The target is C-type lectin domain family 4 member E-like from Haliotis rufescens, possibly a single domain of it.

Target sequence: MCYKKHTDPKLWTDAKTACSAVGSYLVIINSAERNQFMYNIAADIGPFWTSGNVMGSSWRWGDNSSIAEPTFWSPGEPNDHLTEKCLTFWDLSLPNSWHAGDCYYHPMAYVCEISM

Starting antibody Fv, numbered sequentially along each chain: VH: EVQLVESGGGLIQPGGSLRLSCAASGLTISDYRMSWVRQAPGKGLEWVSVLLVKRPNGYAGSVKGRFTISRDNSKNTLYLQMNSLRAEDTAVYYCARSLSGITFDVWGQGTTVTVSS VL: DIQMTQSPSSLSASVGDRVTITCRASQSIFYFLNWYQQKPGKAPKLLIYAAKFLESGVPSRFSGSGSGTDFTLTISSLQPEDFATYYCQQDFERLSVTFGPGTKVDIK

Predicted starting complex, target first:
């Protein structure tokens, strides 16, 4: 996997579109190893958008796969807030680094991923 | 139109208690992070507390253990229970909505609490 | 706790002047910095969020910049309604939110 860091903050919807425009997608964090690597990215650029979302009935990655164990939600996350339906890598305290963020109002840095 | 209206301020002696209310219209308070922010006379803004859903609520160190933030969804109202009041708690108290993060995009006009003998 | 400082604490300026206010955080807050305007006797009003994004209805003469620990609010051409106190606020630590002490902008 090749990752591209983007430090100019965007809304989740705009970040998703920006990744797609160059044939990539917002990052998927489906393993402890991947989650550990995302910590190194967050230490460099701060919190960032991933592809994780609950726009449908359950939390899913951008490839529509389920977000299943192991998960790395911070305590009390995901928050059942009406508009916090997008997954951010926020907290630098591993392994519990995931937060739900506002897809439509909260601009954040973002990470695009592409297969090599 | 989104509005937040605070009430319940007044004059109280040290050691007393007050409960502040923040009535919301044009928004459902359970959809947002809600906070109290205060401003002592002639001083800057000080965050007091934030109401969270599934995480422990946040409190400034100066009020922790004395103040409790809560809500009543049926009344669409945020509360701040203030116990063991001190002179340094004298301030205008604002309630504020965070649309995202802790970015205060909607503010009430404030209610004044004066703690003096 | 993340401590926020502002400089200057006050300034005097004339209508039409370019005004620059700085805010410094005690540790990196990346871009999680908001700016507020407060006029006497009024509630604060959000101007800028995420370091550089203008809130709806805020005039384009206001701009924000910076990341990490050093941030700037700029008013490109000061107007009579801009005489107010300006506060920065970090929201990187959501259970320990802190404001800067404020910068008062007065008429010269």
């Amino acid at each position: 996997m090749c990752y591209k860091k983007h430090t100019d903050p965007k809304l989740w919807t705009d970040a998703k579109t920006a990744c797609s425009a160059v044939g990539s997608y917002l990052v998927i964090i489906n393993s402890a190893e991947r989650n550990q690597f995302m910590y190194n990215i967050a230490a460099d650029i701060g919190p960032f958008w991933t592809s994780g979302n609950v726009m449908g009935s359950s939390w899913r990655w951008g490839d529509n796969s389920s977000i299943a164990e192991p998960t790395f939600w911070s305590p009390g996350e995901p928050n059942d807030h009406l508009t916090e339906k997008c997954l951010t890598f926020w907290d630098l305290s591993l392994p519990n680094s995931w937060h739900a963020g506002d897809c439509y109002y909260h601009p954040m840095a973002y990470v695009c991923e592409i297969s090599m | 139109e989104v509005q937040l209206v605070e009430s319940g301020g007044g004059l109280i002696q040290p050691g007393g208690s007050l409960r502040l209310s923040c009535a919301a219209s044009g928004l459902t308070i359970s959809d947002y992070r809600m906070s109290w922010v205060r401003q002592a006379p002639g001083k800057g803004l000080e965050w007091v507390s934030v109401l969270l859903v599934k995480r422990p609520n946040g409190y400034a160190g100066s009020v922790k253990g004395r103040f409790t933030i809560s809500r009543d969804n049926s009344k669409n109202t945020l509360y701040l229970q203030m116990n063991s009041l001190r002179a340094e708690d004298t301030a205008v108290y604002y309630c504020a909505r965070s649309l995202s993060g802790i970015t205060f995009d909607v503010w009430g006009q404030g209610t004044t609490v004066t703690v003096s003998s | 706790d993340i401590q926020m400082t502002q400089s200057p604490s006050s300034l005097s300026a004339s209508v039409g002047d370019r005004v620059t206010i700085t805010c410094r955080a005690s540790q990196s807050i990346f871009y999680f910095l908001n700016w507020y305007q407060q006029k006497p006797g009024k509630a604060p009003k959000l101007l800028i969020y995420a370091a550089k994004f203008l809130e709806s209805g805020v005039p384009s003469r206001f701009s924000g910049s910076g990341s990490g620990t050093d941030f700037t609010l700029t008013i490109s051409s000061l107007q009579p309604e801009d005489f107010a106190t300006y506060y920065c606020q970090q929201d990187f630590e959501r259970l320990s939110v802190t404001f800067g002490p404020g910068t008062k902008v007065d008429i010269k």

All structures and binding effects described here are predicted by computation, not measured in a laboratory.

The first trial combines heavy-chain Leu99Ile + Ser100Glu with light-chain Tyr49Trp, and it comes out far behind the starting design in the prediction. Originally, Leu99 rests against target Tyr105, Ser100 hydrogen-bonds to target His106 and lies against target Asp102, and Tyr49 touches target Pro107. The variant has no reliable pose. A glutamate beside an aspartate could cause repulsion, but no single mutation can be blamed. The starting design remains the baseline.

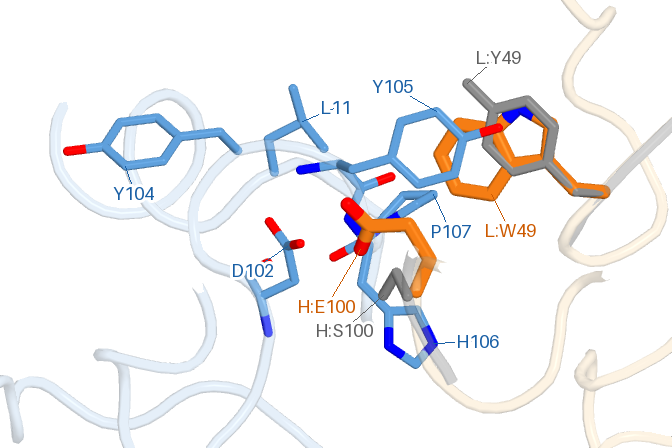
Heavy-chain Ser100Glu and light-chain Tyr49Trp are overlaid on the earlier pose near target Asp102, Tyr105, His106 and Pro107, with old side chains gray, new ones orange and target residues blue. In every panel, a dashed line is a polar contact in that particular model; only those that persist from model to model count as bonds in the text.

With light-chain Phe30Leu, predicted affinity decreases sharply. In CDR-L1, Phe30 lies against target Ile45 and Gly46, whereas the leucine variant cannot be placed with confidence. Glycine leaves the backbone exposed, and a flat ring probably covers it better than a branched side chain does. Phe30 stays.

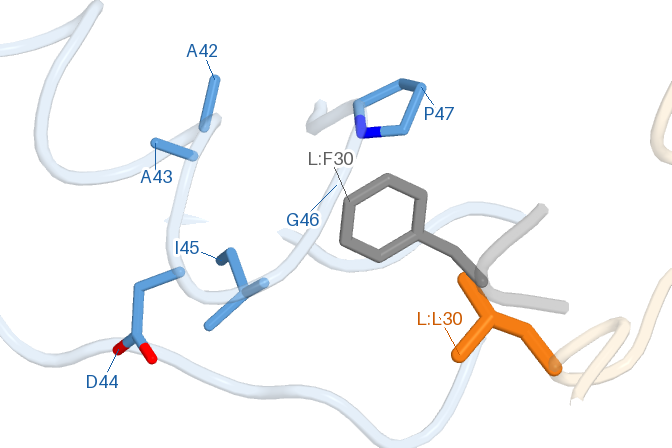
Light-chain Phe30Leu is shown with target Ile45, Gly46 and Pro47.

Heavy-chain Arg55Thr + light-chain Phe92Leu ranks better. Thr55, in CDR-H2, stays against target Gly76 but gives up the arginine's salt bridge to target Glu77. Leu92, in CDR-L3, keeps the contact with target Pro47 and adds a hydrogen bond from its backbone to target Trp90. The smaller side chain may let this loop settle closer, although the trial does not separate the mutations. Both enter the baseline.

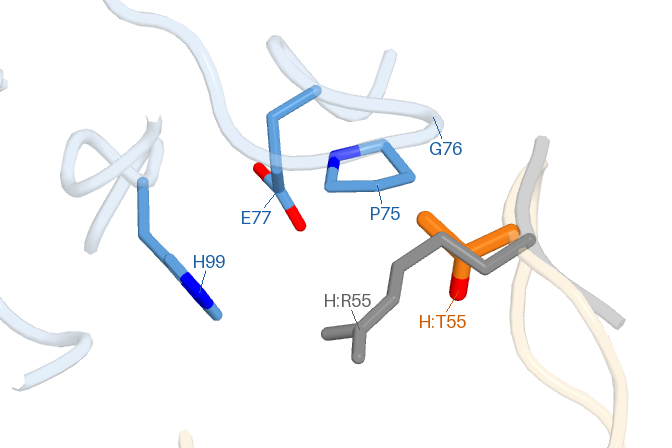
Heavy-chain Arg55Thr is shown with target Gly76 and Glu77.

The modelled interaction gets much weaker with light-chain Phe32Leu + Phe53Gly + Glu55Phe. In CDR-L1, Leu32 still reaches target Pro47 and Trp90, but loses the ring's contacts with target His106 and Met108. In CDR-L2, Gly53 gives up the packing on target Pro9 and Pro107, and Phe55 cannot make the glutamate's hydrogen bond to target Tyr105. Any of these losses could matter, and the baseline stands.

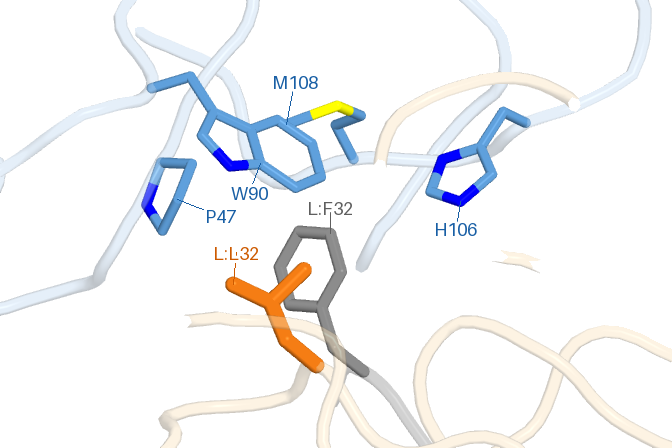
Light-chain Phe32Leu is shown with target Pro47, Trp90, His106 and Met108.

Heavy-chain Gly101Leu leaves predicted affinity about the same. The CDR-H3 glycine only grazes target Glu84 and His106, while leucine packs against target Trp90 and His106. There appears to be room for a side chain, but the new contacts bring no clear benefit, and Gly101 is retained.

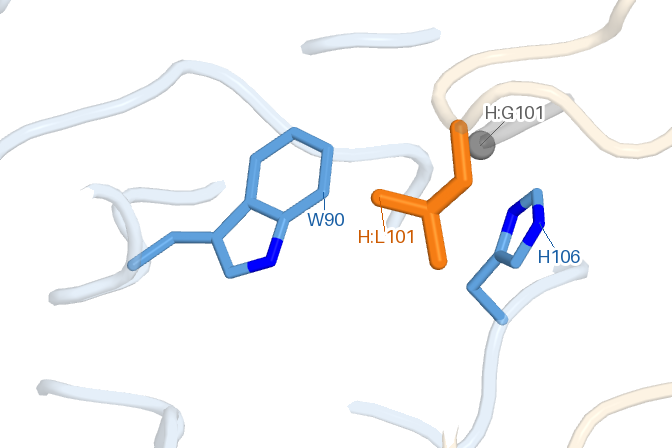
Heavy-chain Gly101Leu is shown with target Trp90 and His106.

Light-chain Tyr31Asn + Tyr49Arg ranks level with the baseline. Tyr31 touches target Pro9, Met108 and Ala109 and hydrogen-bonds to the backbone of target Pro47 and Ala109. Asn31 keeps the Pro9 contact and bonds to the backbone of target Pro107 instead. At framework position 49, arginine leaves Pro107 but stays against target Tyr105 and bonds to its backbone. The new bonds may offset the lost packing. Neither mutation is kept.

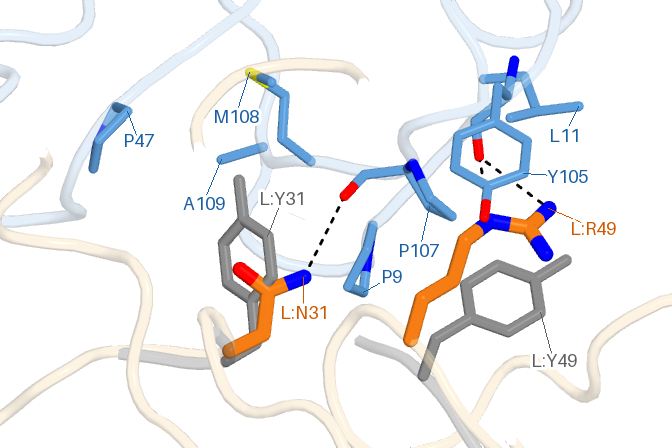
Light-chain Tyr31Asn + Tyr49Arg is shown with target Pro9, Pro47, Tyr105, Pro107, Met108 and Ala109.

For heavy-chain Leu99Gly + light-chain Asp91Ser, the modelled interaction is essentially unchanged. Glycine removes the CDR-H3 leucine's contact with target Tyr105, while light-chain position 91 only brushes target Trp90 as either residue. The leucine's packing thus seems dispensable, at least in this pairing. The baseline does not change.

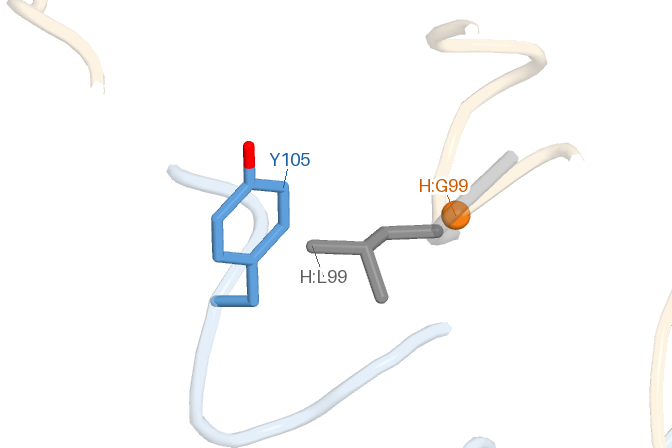
Heavy-chain Leu99Gly is shown with target Tyr105.

Predicted affinity increases with heavy-chain Thr103Ile. The CDR-H3 threonine hardly reaches target Tyr105, but isoleucine packs against it, and light-chain Glu55 now does so too. Isoleucine keeps threonine's branched shape while replacing the hydroxyl with a larger nonpolar group, which plausibly suits the aromatic ring. Ile103 joins the baseline.

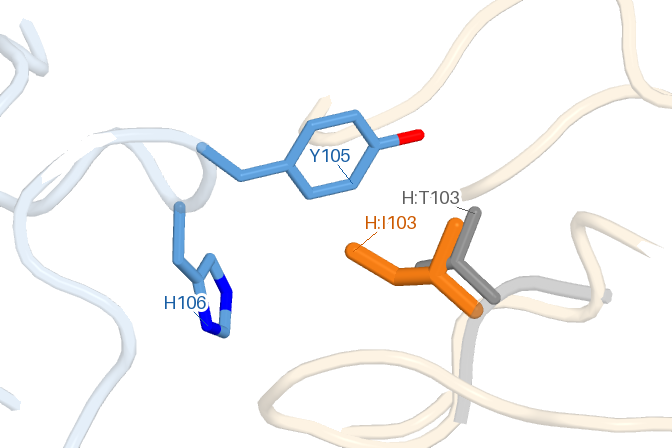
Heavy-chain Thr103Ile is shown with target Tyr105 and His106.

Light-chain Leu92Phe, which restores the starting residue, comes out behind in the prediction. Phenylalanine still touches target Pro47, but the binder's backbone hydrogen bond to target Trp90 disappears. Farther away, heavy-chain Arg33 loses a salt bridge to target Glu77. This isolated reversal suggests that leucine contributed to the earlier gain, perhaps by permitting that backbone bond. Leu92 stays.

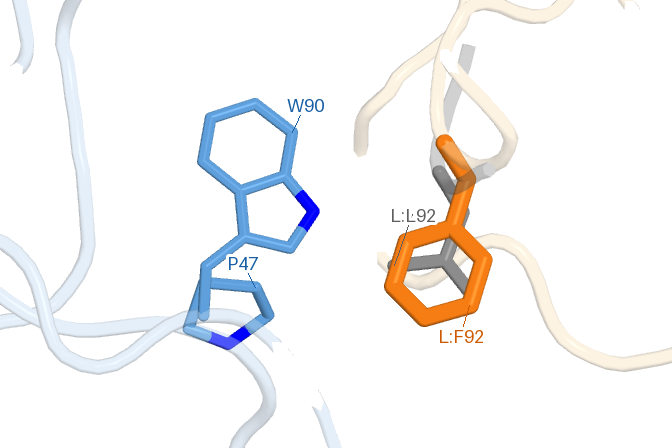
Light-chain Leu92Phe is shown with target Pro47 and Trp90.

Heavy-chain Leu99Met + Ser100Tyr + Asp105Phe ranks worse. Met99 leaves target Tyr105, which Tyr100 and Phe105 now touch. Tyr100 gains a hydrogen bond from its backbone to target Glu84, but loses the serine's bonds to target His106 and the backbone of target Asp102. Heavy-chain Ile103 also loses its contact with Tyr105. The bulkier loop may be displacing better interactions, and all three mutations are dropped.

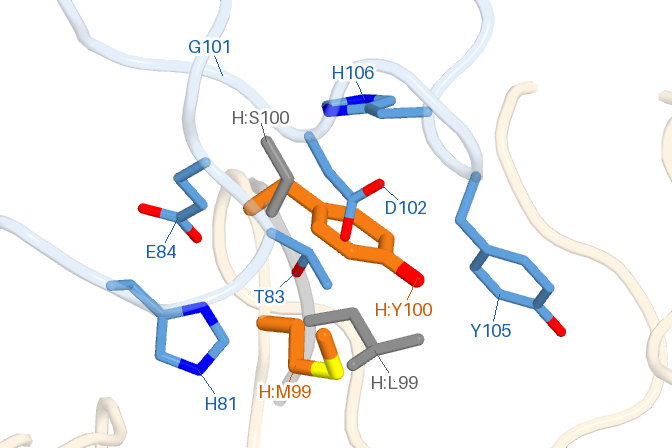
Heavy-chain Ser100Tyr + Leu99Met is shown with target Glu84, Asp102, Tyr105 and His106.

Light-chain Tyr49Trp, now on its own, makes the modelled interaction far weaker. Tryptophan keeps the tyrosine's contacts with target Tyr105 and Pro107 and adds target His106. However, heavy-chain Ile103 and light-chain Glu55 both stop packing on Tyr105, so the wider ring may crowd out its neighbors. It could also have contributed to the first trial's result. Tyr49 remains.

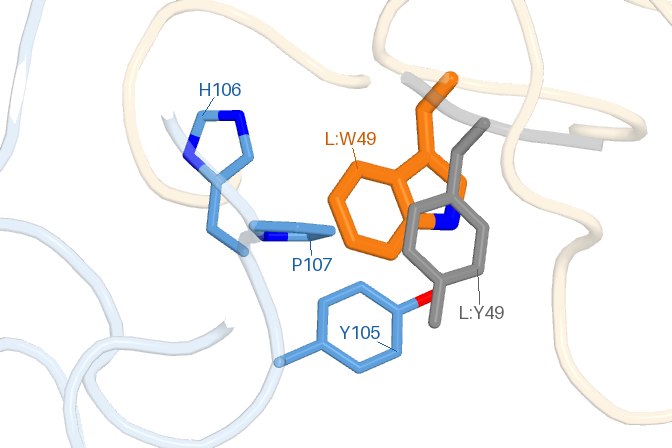
Light-chain Tyr49Trp is shown with target Tyr105, His106 and Pro107.

With heavy-chain Leu99Pro + light-chain Phe53Ile, the design falls far behind in the prediction. Pro99 still touches target Tyr105, while Ile53 keeps target Pro107 but loses target Pro9. Heavy-chain Ser100 loses its bond to the backbone of target Asp102, and light-chain Leu92 its bond to target Trp90. Proline may distort CDR-H3, or isoleucine may replace the ring poorly, and the trial cannot distinguish these. Neither is adopted.

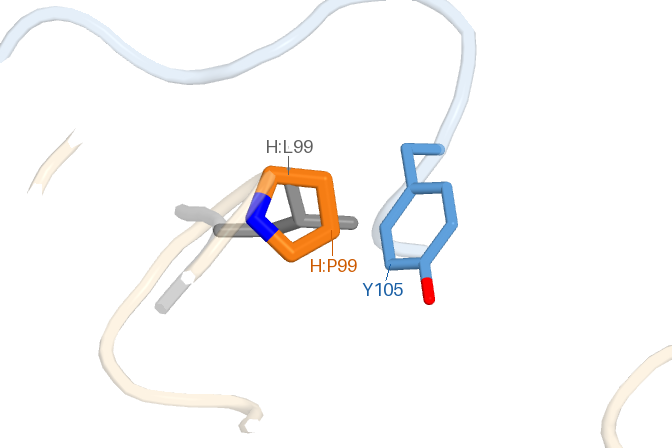
Heavy-chain Leu99Pro is shown with target Tyr105.

Light-chain Tyr31Leu + Phe32Tyr + Glu55Gln comes out ahead in the prediction. Leu31 retains only the contact with target Pro9, giving up the tyrosine's hydrogen bonds. Tyr32 preserves the packing on target Pro47, Trp90 and Met108 and adds a hydrogen bond to the Pro47 backbone, seemingly taking over part of its neighbor's role. Gln55 keeps the hydrogen bond to target Tyr105 without a charge. Elsewhere, heavy-chain Val53 gains a bond to target Asn79, and light-chain Arg94 loses a salt bridge to target Glu77. The gain belongs to the set, which enters the baseline together.

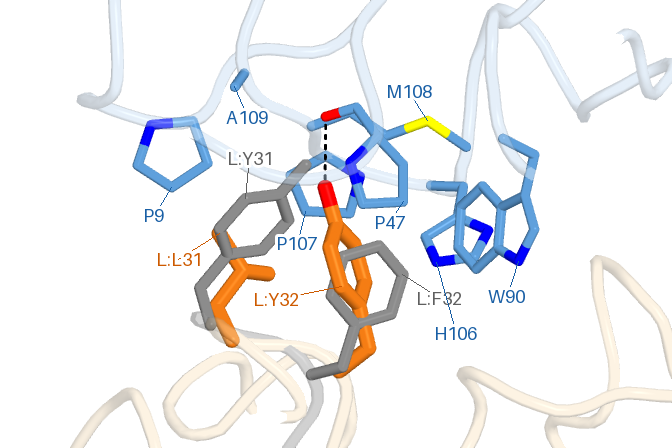
Light-chain Phe32Tyr + Tyr31Leu is shown with target Pro9, Pro47, Trp90, Met108 and Ala109.

Predicted affinity decreases greatly with heavy-chain Leu52Val + Thr55Tyr and light-chain Phe53Pro. In CDR-H2, Val52 loses the leucine's contact with target Gly76, and Tyr55 finds no lasting partner. Pro53 still touches target Pro9 and Pro107, but light-chain Gln55 loses its bond to target Tyr105 and light-chain Tyr32 leaves target Trp90. Altered loop shapes may be responsible, though the cause is not isolated. The baseline is kept.

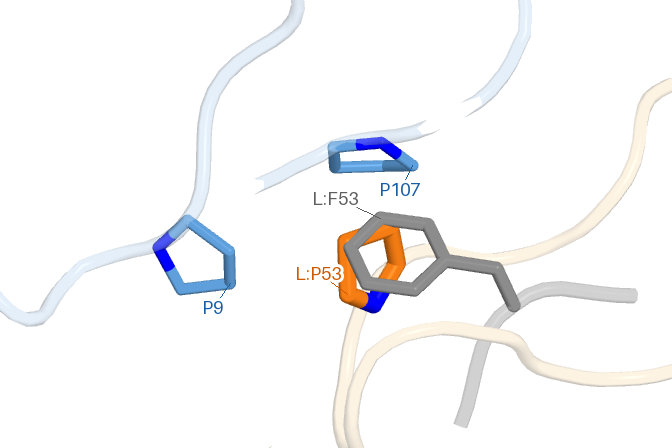
Light-chain Phe53Pro is shown with target Pro9 and Pro107.

The best design overall carries heavy-chain Arg55Thr + Thr103Ile and light-chain Tyr31Leu + Phe32Tyr + Glu55Gln + Phe92Leu. It ranks far better than the starting design, and its interface is predicted with confidence.

Final sequence: VH: EVQLVESGGGLIQPGGSLRLSCAASGLTISDYRMSWVRQAPGKGLEWVSVLLVKTPNGYAGSVKGRFTISRDNSKNTLYLQMNSLRAEDTAVYYCARSLSGIIFDVWGQGTTVTVSS VL: DIQMTQSPSSLSASVGDRVTITCRASQSIFLYLNWYQQKPGKAPKLLIYAAKFLQSGVPSRFSGSGSGTDFTLTISSLQPEDFATYYCQQDLERLSVTFGPGTKVDIK

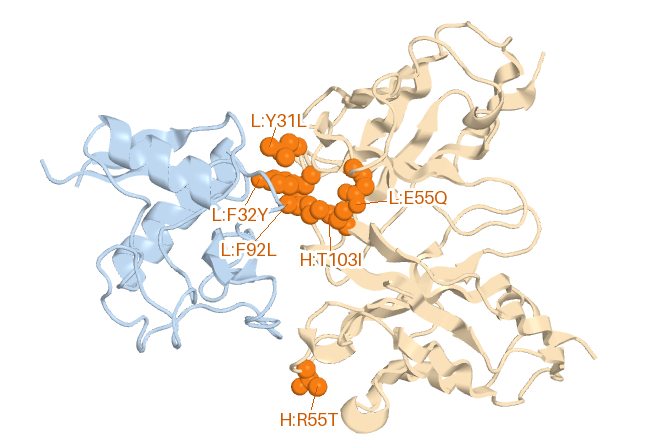
The final complex is shown with the target pale blue, the binder pale orange and the side chains that differ from the start as orange spheres.

Against this target, the predictions favor closely fitted nonpolar side chains supported by hydrogen bonds. The evidence from single mutations supports light-chain Phe30 over target Ile45 and Gly46, light-chain Leu92 beside target Pro47 and Trp90, and heavy-chain Ile103 against target Tyr105. Combined mutations give less certain support to light-chain Tyr32 at target Pro47, a hydrogen-bonding residue at light-chain 55 for target Tyr105, and small, polar heavy-chain Ser100 beside target Asp102 and His106. Light-chain Phe53, spanning target Pro9 and Pro107, is worth keeping, since every variant replacing it ranks far worse, though always alongside other mutations. Heavy-chain Arg33 complements target Glu77 and Glu84 but is untested.

Light-chain 31 and heavy-chain 101 appear more tolerant. The predictions disfavor leucine at light-chain 30, phenylalanine at light-chain 92 and tryptophan at light-chain 49, where tyrosine fits and arginine seems acceptable. They also suggest caution with loop prolines and with added bulk around target Tyr105 that displaces existing contacts.